# Mutating an antibody Fv against an excisionase family protein

The target was an excisionase family DNA binding protein from Micrococcaceae, or possibly one domain of it.

Target sequence: MGHRTEDTNQAGARTSTPFPRMLTMDDVQEILNLGKPMVYALLRSGEIKAAQFGPRGVWRVREDDLAAYIDAAYEKTAERIASGQVPDAEAAAED

Starting Fv: VH: EVQLLESGGGLVQPGGSLRLSCAASGFTFEEYRLSWVRQAPGKGLEWVSSINDDEDETYYADSVKGRFTISRDNSKNTLYLQMNSLRAEDTAVYYCARGPNYSSGSGDKDAVWGQGTTVTVSS VL: QAVLTQPASLSASPGASASLTCTLRSGIILRLYSFYWYQQKPGSPPQYLLRYKSEGIKQQGSGVPSRFSGSKDASANAGILLISGLQSEDEADYYCMIRYLGVGVFGGGTKLTVL

Predicted complex (target, then binder):
């Protein structure tokens, strides 16, 4: 997506065609409802497909890649529930 | 107890400058993204600028880019908006806003707004 | 094309329900975003009402009555603010917002009239 010449003529994502939608660290925290250390771990591990840009190595994530991660996480959770292997990582929060 | 208090608004001529301040208390200031939002008389809410937590990455609406500069001083728990080359259409109430913190599920979940400070750009 | 679109006005009777829509631009993935809702009465700053992402991830603002609730309509690519048991004091402007590409983005607002 986004590299077809006609995309600029088609006006699909008109002003953003040369710059794909790239979520920031803050966007990912908001979307996942997770704190910065946990998001950082997911980015560093490659569980969330992401890239670093610039001399400071700032993280950016494509919207569709984050959506794919979420979908995969739901599938993994469903498998754990079906097999009775749900981790008890947040037992205190279940109260 | 979370509070945001804007100041620095006033009457200014076109082409002039103002610096808005937002004093924050009741939360760990450096951990939050902060924003300026404005509302012209009789109009809707318009996002103006945002600054992320500890990376100082800044974002601006097209209408203010190149004229306004957002900054923060974490040692003073203060957010700033330097407004240069002011125009009549910049006349508005300017609000300071903080989004919710989702860190580890333990953060403050309310979005918080200040009371606003009025900027009037008029000859 | 605006990121968020709200109808300019809506009217409803006291005691009825109002459903305020906030439509995302085509191509933005609805399920990723929390919708934040704000109420503003004349002469006052906006007041935070609630946040809705999903039934498992939602938050009511402090002091906001439970008759205000959030939802999403996937077929319309929209967030929804539902106000049930309408009271005359609910007459106000209502804004939706999402955090998108590092910034807050507001809808144009809906003026709710209670007649």
């Amino acid at each position: 997506m986004g590299h077809r010449t006609e995309d600029t003529n088609q006006a699909g994502a008109r002003t953003s065609t040369p710059f794909p939608r790239m979520l920031t660290m803050d966007d990912v925290q908001e979307i996942l409802n997770l704190g910065k250390p946990m998001v950082y771990a997911l980015l560093r591990s490659g569980e969330i497909k992401a890239a670093q840009f610039g001399p400071r190595g700032v993280w950016r994530v494509r919207e569709d890649d984050l959506a794919a991660y979420i979908d995969a996480a739901y599938e993994k959770t469903a498998e754990r529930i079906a097999s009775g292997q749900v981790p008890d990582a947040e037992a205190a929060a279940e109260d | 107890e979370v509070q945001l208090l804007e100041s620095g608004g006033g009457l200014v001529q076109p082409g002039g400058s103002l610096r808005l301040s937002c004093a924050a208390s009741g939360f760990t200031f450096e951990e939050y993204r902060l924003s300026w939002v404005r509302q012209a008389p009789g109009k809707g809410l318009e996002w103006v600028s945002s600054i992320n937590d500890d990376e100082d990455e800044t974002y601006y609406a097209d209408s203010v880019k190149g004229r306004f500069t957002i900054s923060r001083d974490n040692s003073k728990n203060t957010l700033y908006l330097q407004m240069n080359s002011l125009r009549a259409e910049d006349t508005a109430v300017y609000y300071c806003a903080r989004g919710p913190n989702y860190s580890s599920g333990s953060g403050d979940k309310d979005a918080v707004w200040g009371q606003g400070t009025t900027v009037t750009v008029s000859s | 094309q605006a990121v968020l679109t709200q109808p300019a006005s809506l009217s409803a009777s006291p005691g009825a329900s109002a459903s305020l829509t906030c439509t995302l631009r085509s191509g933005i993935i609805l399920r990723l975003y929390s919708f934040y809702w704000y109420q503003q009465k004349p002469g006052s700053p906006p007041q935070y009402l609630l946040r809705y992402k999903s039934e498992g991830i939602k938050q009511q603002g402090s002091g906001v009555p439970s008759r205000f609730s959030g939802s999403k309509d996937a077929s319309a690519n929209a967030g929804i603010l539902l106000i049930s048991g309408l009271q005359s004091e609910d007459e106000a402007d209502y804004y939706c917002m999402i955090r998108y590409l590092g910034v807050g983005v507001f809808g144009g607002g809906t003026k709710l009239t209670v007649l």

The target site was largely acidic, with D26, D27, E30, E63, D64 and D71 on helices, alongside nonpolar I31 and A67 and basic R21 and K36. Binder residues are labelled heavy or light, and numbering is sequential along each chain. Every structure and binding outcome here came from prediction, and none was measured.

## 1. Heavy K109->R

Heavy K109, in CDR-H3, had no stable contact with the target. The arginine mutant ranked better and became the parent. Heavy R109 formed a salt bridge with target E30, probably helped by its longer reach. The pose shifted, adding CDR-L1 contacts with target I31, E63 and D64.

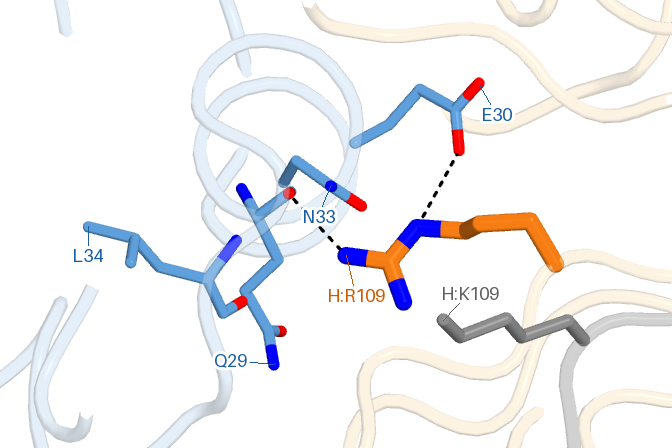
Heavy K109->R, with the old side chain in gray, the new in orange, and target Q29, E30, N33 and L34 in blue. These views use one predicted model apiece and draw its polar contacts as dashes; the discussion ignores those that don't recur across predictions.

## 2. Heavy Y102->R

Heavy Y102, in CDR-H3, lay against target Q29 and E30 and hydrogen-bonded to E30. With arginine, predicted affinity was far lower. No reliable pose emerged, so a need for the tyrosine's contacts could only be inferred.

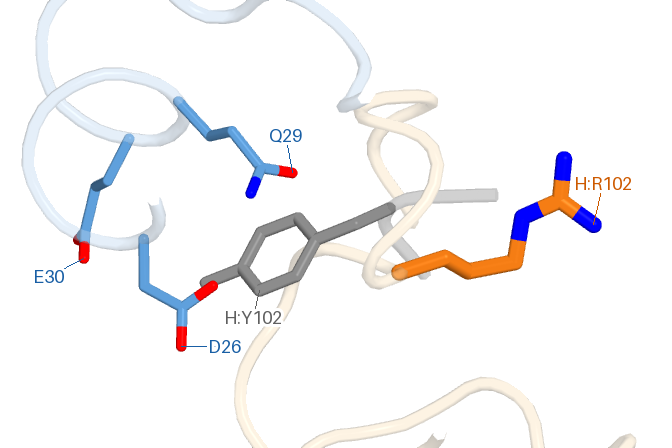
Heavy Y102->R with target D26, Q29 and E30.

## 3. Light I28->R

Light I28, in CDR-L1, only grazed target E63. Arginine was predicted to be beneficial and was kept. It packed against E63 and formed a salt bridge, suggesting that a polar group suited this carboxylate better than a hydrocarbon. As the pose shifted, heavy Y102 gained a backbone hydrogen bond to target G35, and heavy D54 lost its salt bridge to target K36.

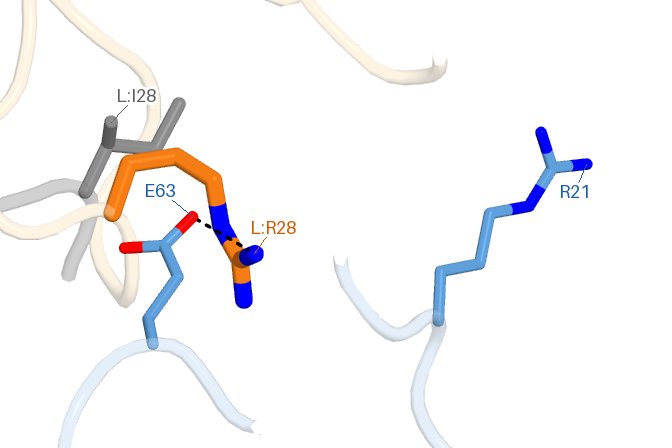
Light I28->R with target R21 and E63.

## 4. Heavy Y102->F

Heavy Y102 rested on target Q29 and E30, with hydrogen bonds to E30 and the G35 backbone. Phenylalanine came out far behind in the prediction. The ring still packed, but both bonds disappeared, and new contacts elsewhere did not compensate. Since only the hydroxyl had been removed, its bond to E30 seemed important.

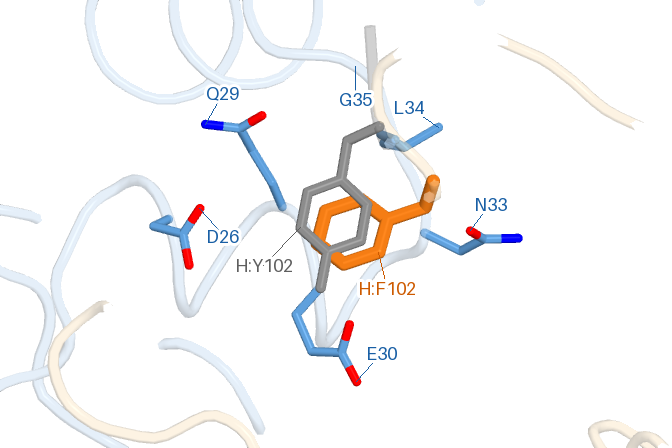
Heavy Y102->F with target residues including Q29, E30 and G35.

## 5. Light R28->Q

Light R28 lay against target E63 and paired with its charge. The glutamine mutant was more likely to bind, by the model, and became the parent. It kept the packing and hydrogen-bonded to E63, while heavy D54 regained target K36 and heavy Y102 lost its bond to target G35. A neutral amide may have satisfied E63 without placing positive charge near target R21.

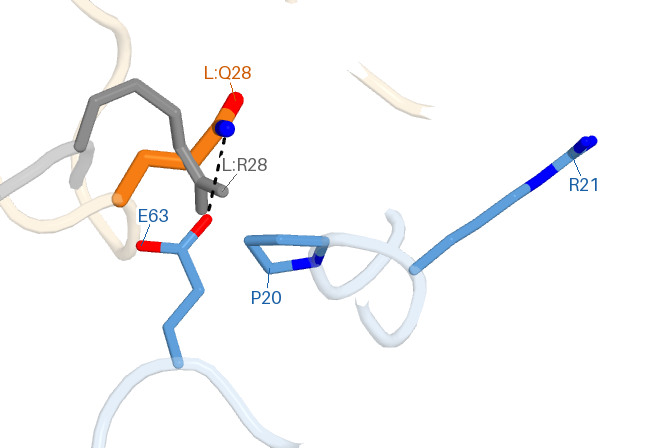
Light R28->Q with target P20, R21 and E63.

## 6. Heavy R33->S

Heavy R33, in CDR-H1, formed a salt bridge with target D26. Serine ranked worse than the parent. It made no lasting target contact, so the lost charge pair was the likely cost.

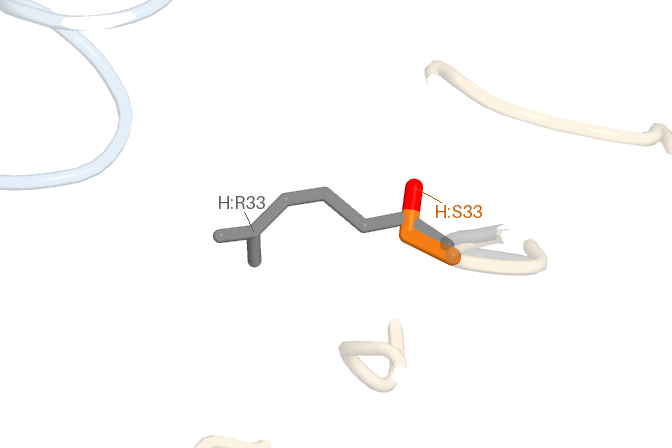
Heavy R33->S, with the old binder overlaid on the new pose and no target residue near enough to draw.

## 7. Light S34->V

Light S34, in CDR-L1, made only marginal contact with target E30. Valine was predicted to be strongly deleterious. It too just brushed E30, but the pose moved and light Q28 lost its hydrogen bond to target E63. Branching close to the backbone may have disturbed the loop, though the contacts hardly explained so large a drop.

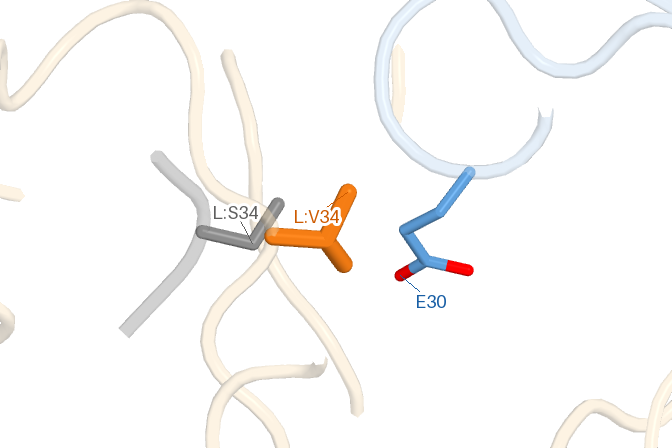
Light S34->V with target E30.

## 8. Light I29->L

Light I29, in CDR-L1, packed against target E63 and D64, and its backbone hydrogen-bonded to E63. Predicted affinity was lower with leucine. The E63 contacts survived, but the D64 packing went, and in the shifted pose light G102 lost its backbone bond to target D27. These losses perhaps outweighed new contacts by heavy R109 and light Q28.

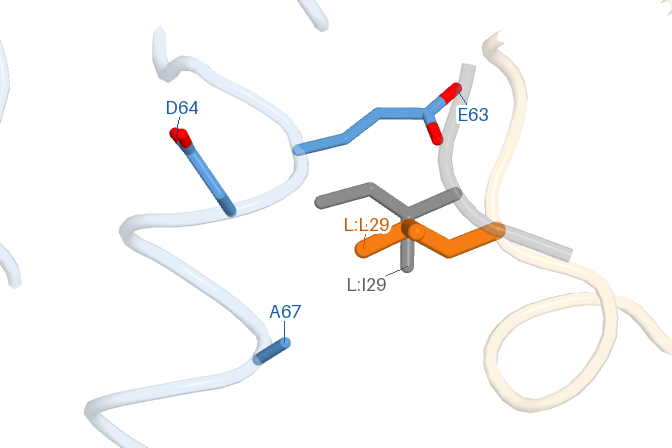
Light I29->L with target E63, D64 and A67.

## 9. Light Y36->R

Light Y36, in CDR-L1, leaned on target E30 and hydrogen-bonded to it. Arginine came out ahead in the prediction and was carried forward. It made a salt bridge with E30, and this charge pairing probably suited the acidic helix better. The pose shifted, and light Q28 traded its hydrogen bond to target E63 for packing against target R21.

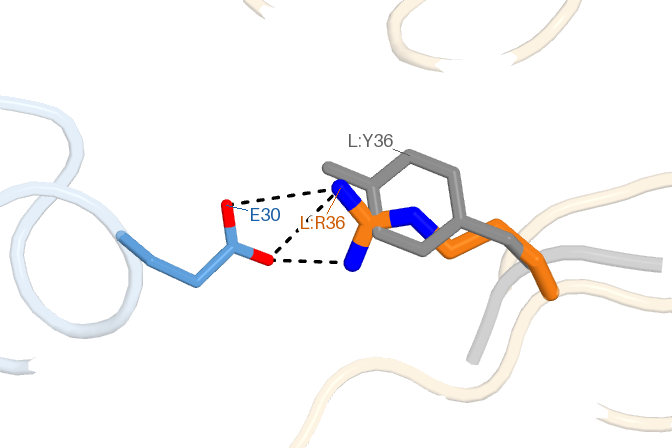
Light Y36->R with target E30.

## 10. Heavy R33->L

In this parent, heavy R33 hydrogen-bonded to target Q29 as well as pairing with D26. By the model, the leucine mutant was less likely to bind. The pose moved and leucine scarcely reached D26. Nonpolar bulk, like serine, apparently could not replace the charged group.

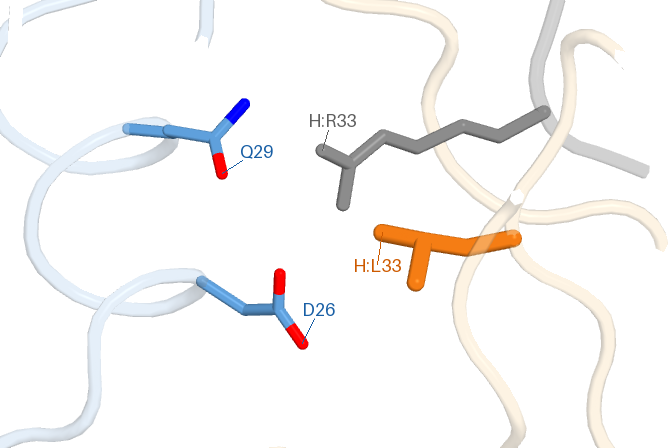
Heavy R33->L with target D26 and Q29.

## 11. Heavy G105->A

Heavy G105, in CDR-H3, skimmed target N33. Alanine was predicted to be neutral, and the parent was retained. The added methyl found no new contact. Heavy R109 lost its salt bridge to target E30 at no evident cost, possibly because light R36 also engaged that carboxylate.

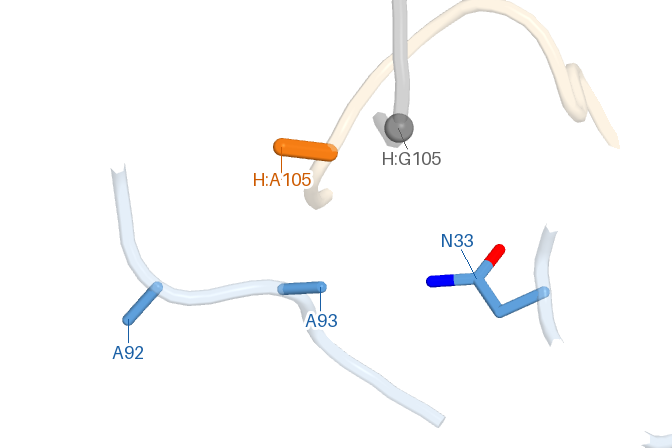
Heavy G105->A with target N33, A92 and A93.

## 12. Light I29->L

This mutation recurred in the parent carrying light R36, where light I29 still touched target E63 and D64. It ranked about level and was not kept. Leucine again held E63 and lost D64, but nothing else changed. The earlier penalty may therefore have come from the accompanying rearrangement more than from losing D64.

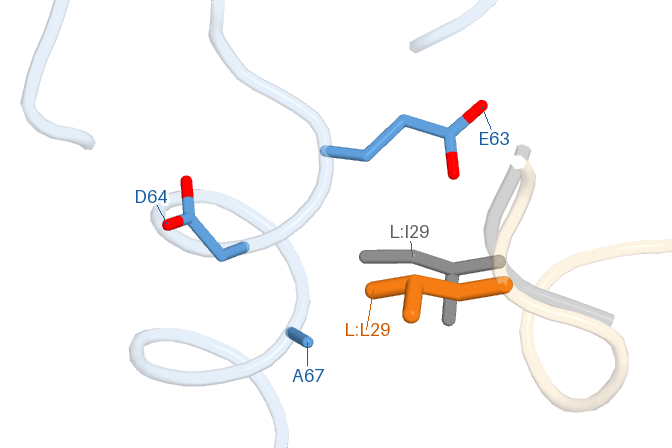
Light I29->L beside target E63, D64 and A67.

## 13. Light Y33->I

Light Y33, in CDR-L1, both packed against and hydrogen-bonded to target E63. The isoleucine mutant ranked far worse. The model could not place it with confidence. Isoleucine lacks both the ring and the hydroxyl, and either loss could have been responsible.

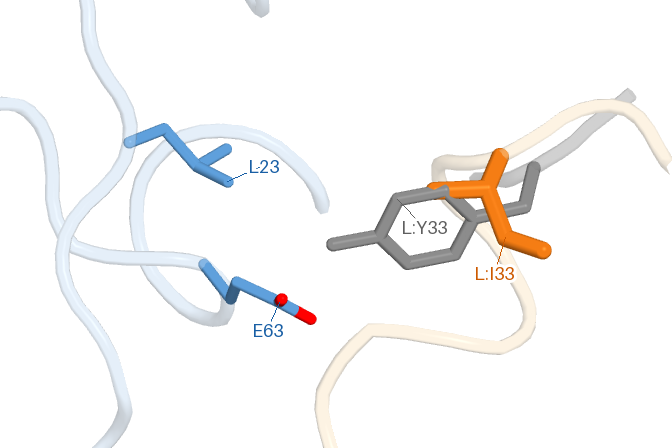
Light Y33->I overlaid on the parent's pose, with target L23 and E63.

## 14. Light G27->K

Light G27, in CDR-L1, lightly touched target R21 and E63. Lysine left predicted affinity much lower. Its backbone hydrogen-bonded to R21, but the pose shifted, separating light R25 from R21 and breaking the salt bridge from heavy R109 to target E30. The loop may have needed glycine's flexibility, or tolerated another positive charge near R21 poorly.

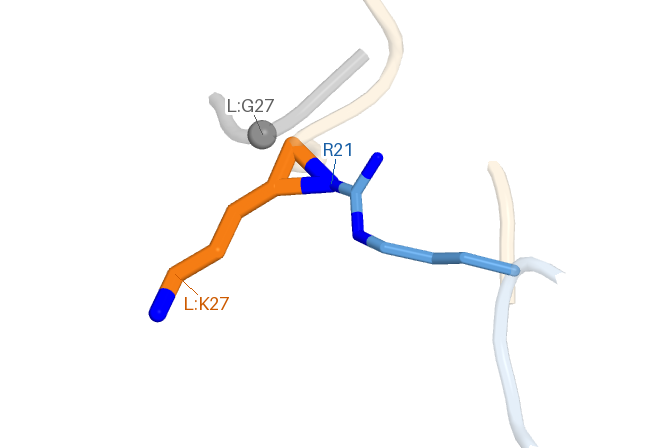
Light G27->K with target R21, the old binder overlaid on the new pose.

## 15. Heavy Y102->R

In the current parent, heavy Y102 still lay on target Q29 and E30 and hydrogen-bonded to E30. Arginine again came out far behind in the prediction. In a shifted pose, it formed a salt bridge with target D26 but sat near the like charge of target K36. That repulsion and the lost tyrosine contacts probably outweighed the new pair.

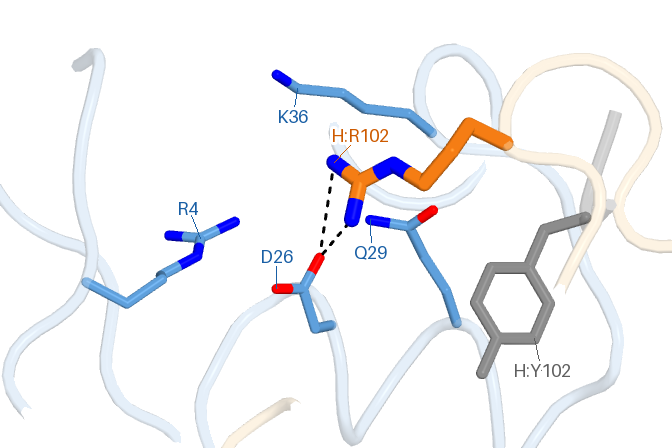
Heavy Y102->R with target R4, D26, Q29 and K36, the old binder overlaid on the new pose.

## 16. Light S34->R

Light S34 remained at the fringe of target E30. With arginine, predicted affinity was essentially unchanged, and the parent stayed. Light R34 formed salt bridges with target E30 and D95 and bonded to the E30 backbone, while the pose shifted and heavy R109 lost its own bridge to E30. One arginine seemed to have replaced another for no net gain.

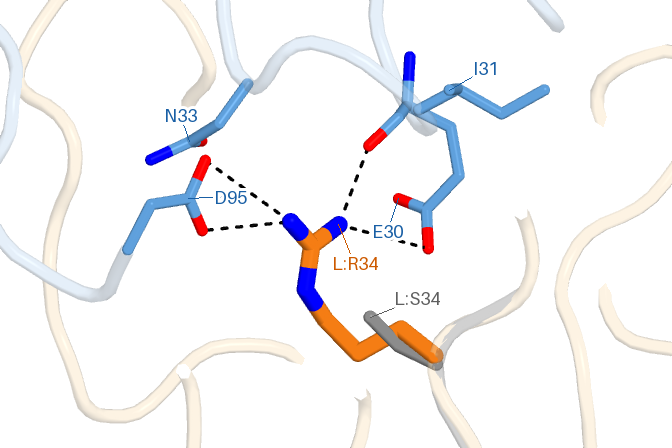
Light S34->R with target E30, I31, N33 and D95, the old binder overlaid on the new pose.

## The resulting design and the target's preferences

Best design: VH: EVQLLESGGGLVQPGGSLRLSCAASGFTFEEYRLSWVRQAPGKGLEWVSSINDDEDETYYADSVKGRFTISRDNSKNTLYLQMNSLRAEDTAVYYCARGPNYSSGSGDRDAVWGQGTTVTVSS VL: QAVLTQPASLSASPGASASLTCTLRSGQILRLYSFRWYQQKPGSPPQYLLRYKSEGIKQQGSGVPSRFSGSKDASANAGILLISGLQSEDEADYYCMIRYLGVGVFGGGTKLTVL

Mutant 9 was the best overall, differing from the start by heavy K109->R + light I28->Q + light Y36->R. It ranked far better than the starting Fv, and its interface was predicted with confidence.

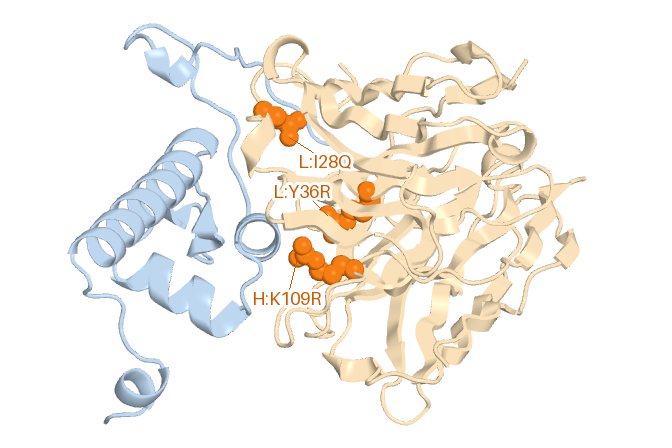
The final complex, with the target in pale blue, the binder in pale orange, and side chains that differ from the start as orange spheres.

The predictions favored arginines facing the target's acidic helix: heavy R33 at target D26, and heavy R109 and light R36 at target E30. They strongly favored keeping two tyrosines that combined packing with a hydrogen bond, heavy Y102 at target E30 and light Y33 at target E63. At light 28, near both target E63 and R21, neutral polar glutamine ranked above arginine, and arginine above isoleucine. Light L32 packed against target I31, E63 and A67, and light R31 paired with target D71, though neither was varied.

Positive charge was thus favored only in particular places: a further arginine at E30 brought no predicted gain, and arginine at heavy 102 or lysine in place of light G27 was heavily penalized. The predictions also argued against phenylalanine at heavy 102, serine or leucine at heavy 33, isoleucine at light 33 and valine at light 34, while leucine at light 29 was neutral at best.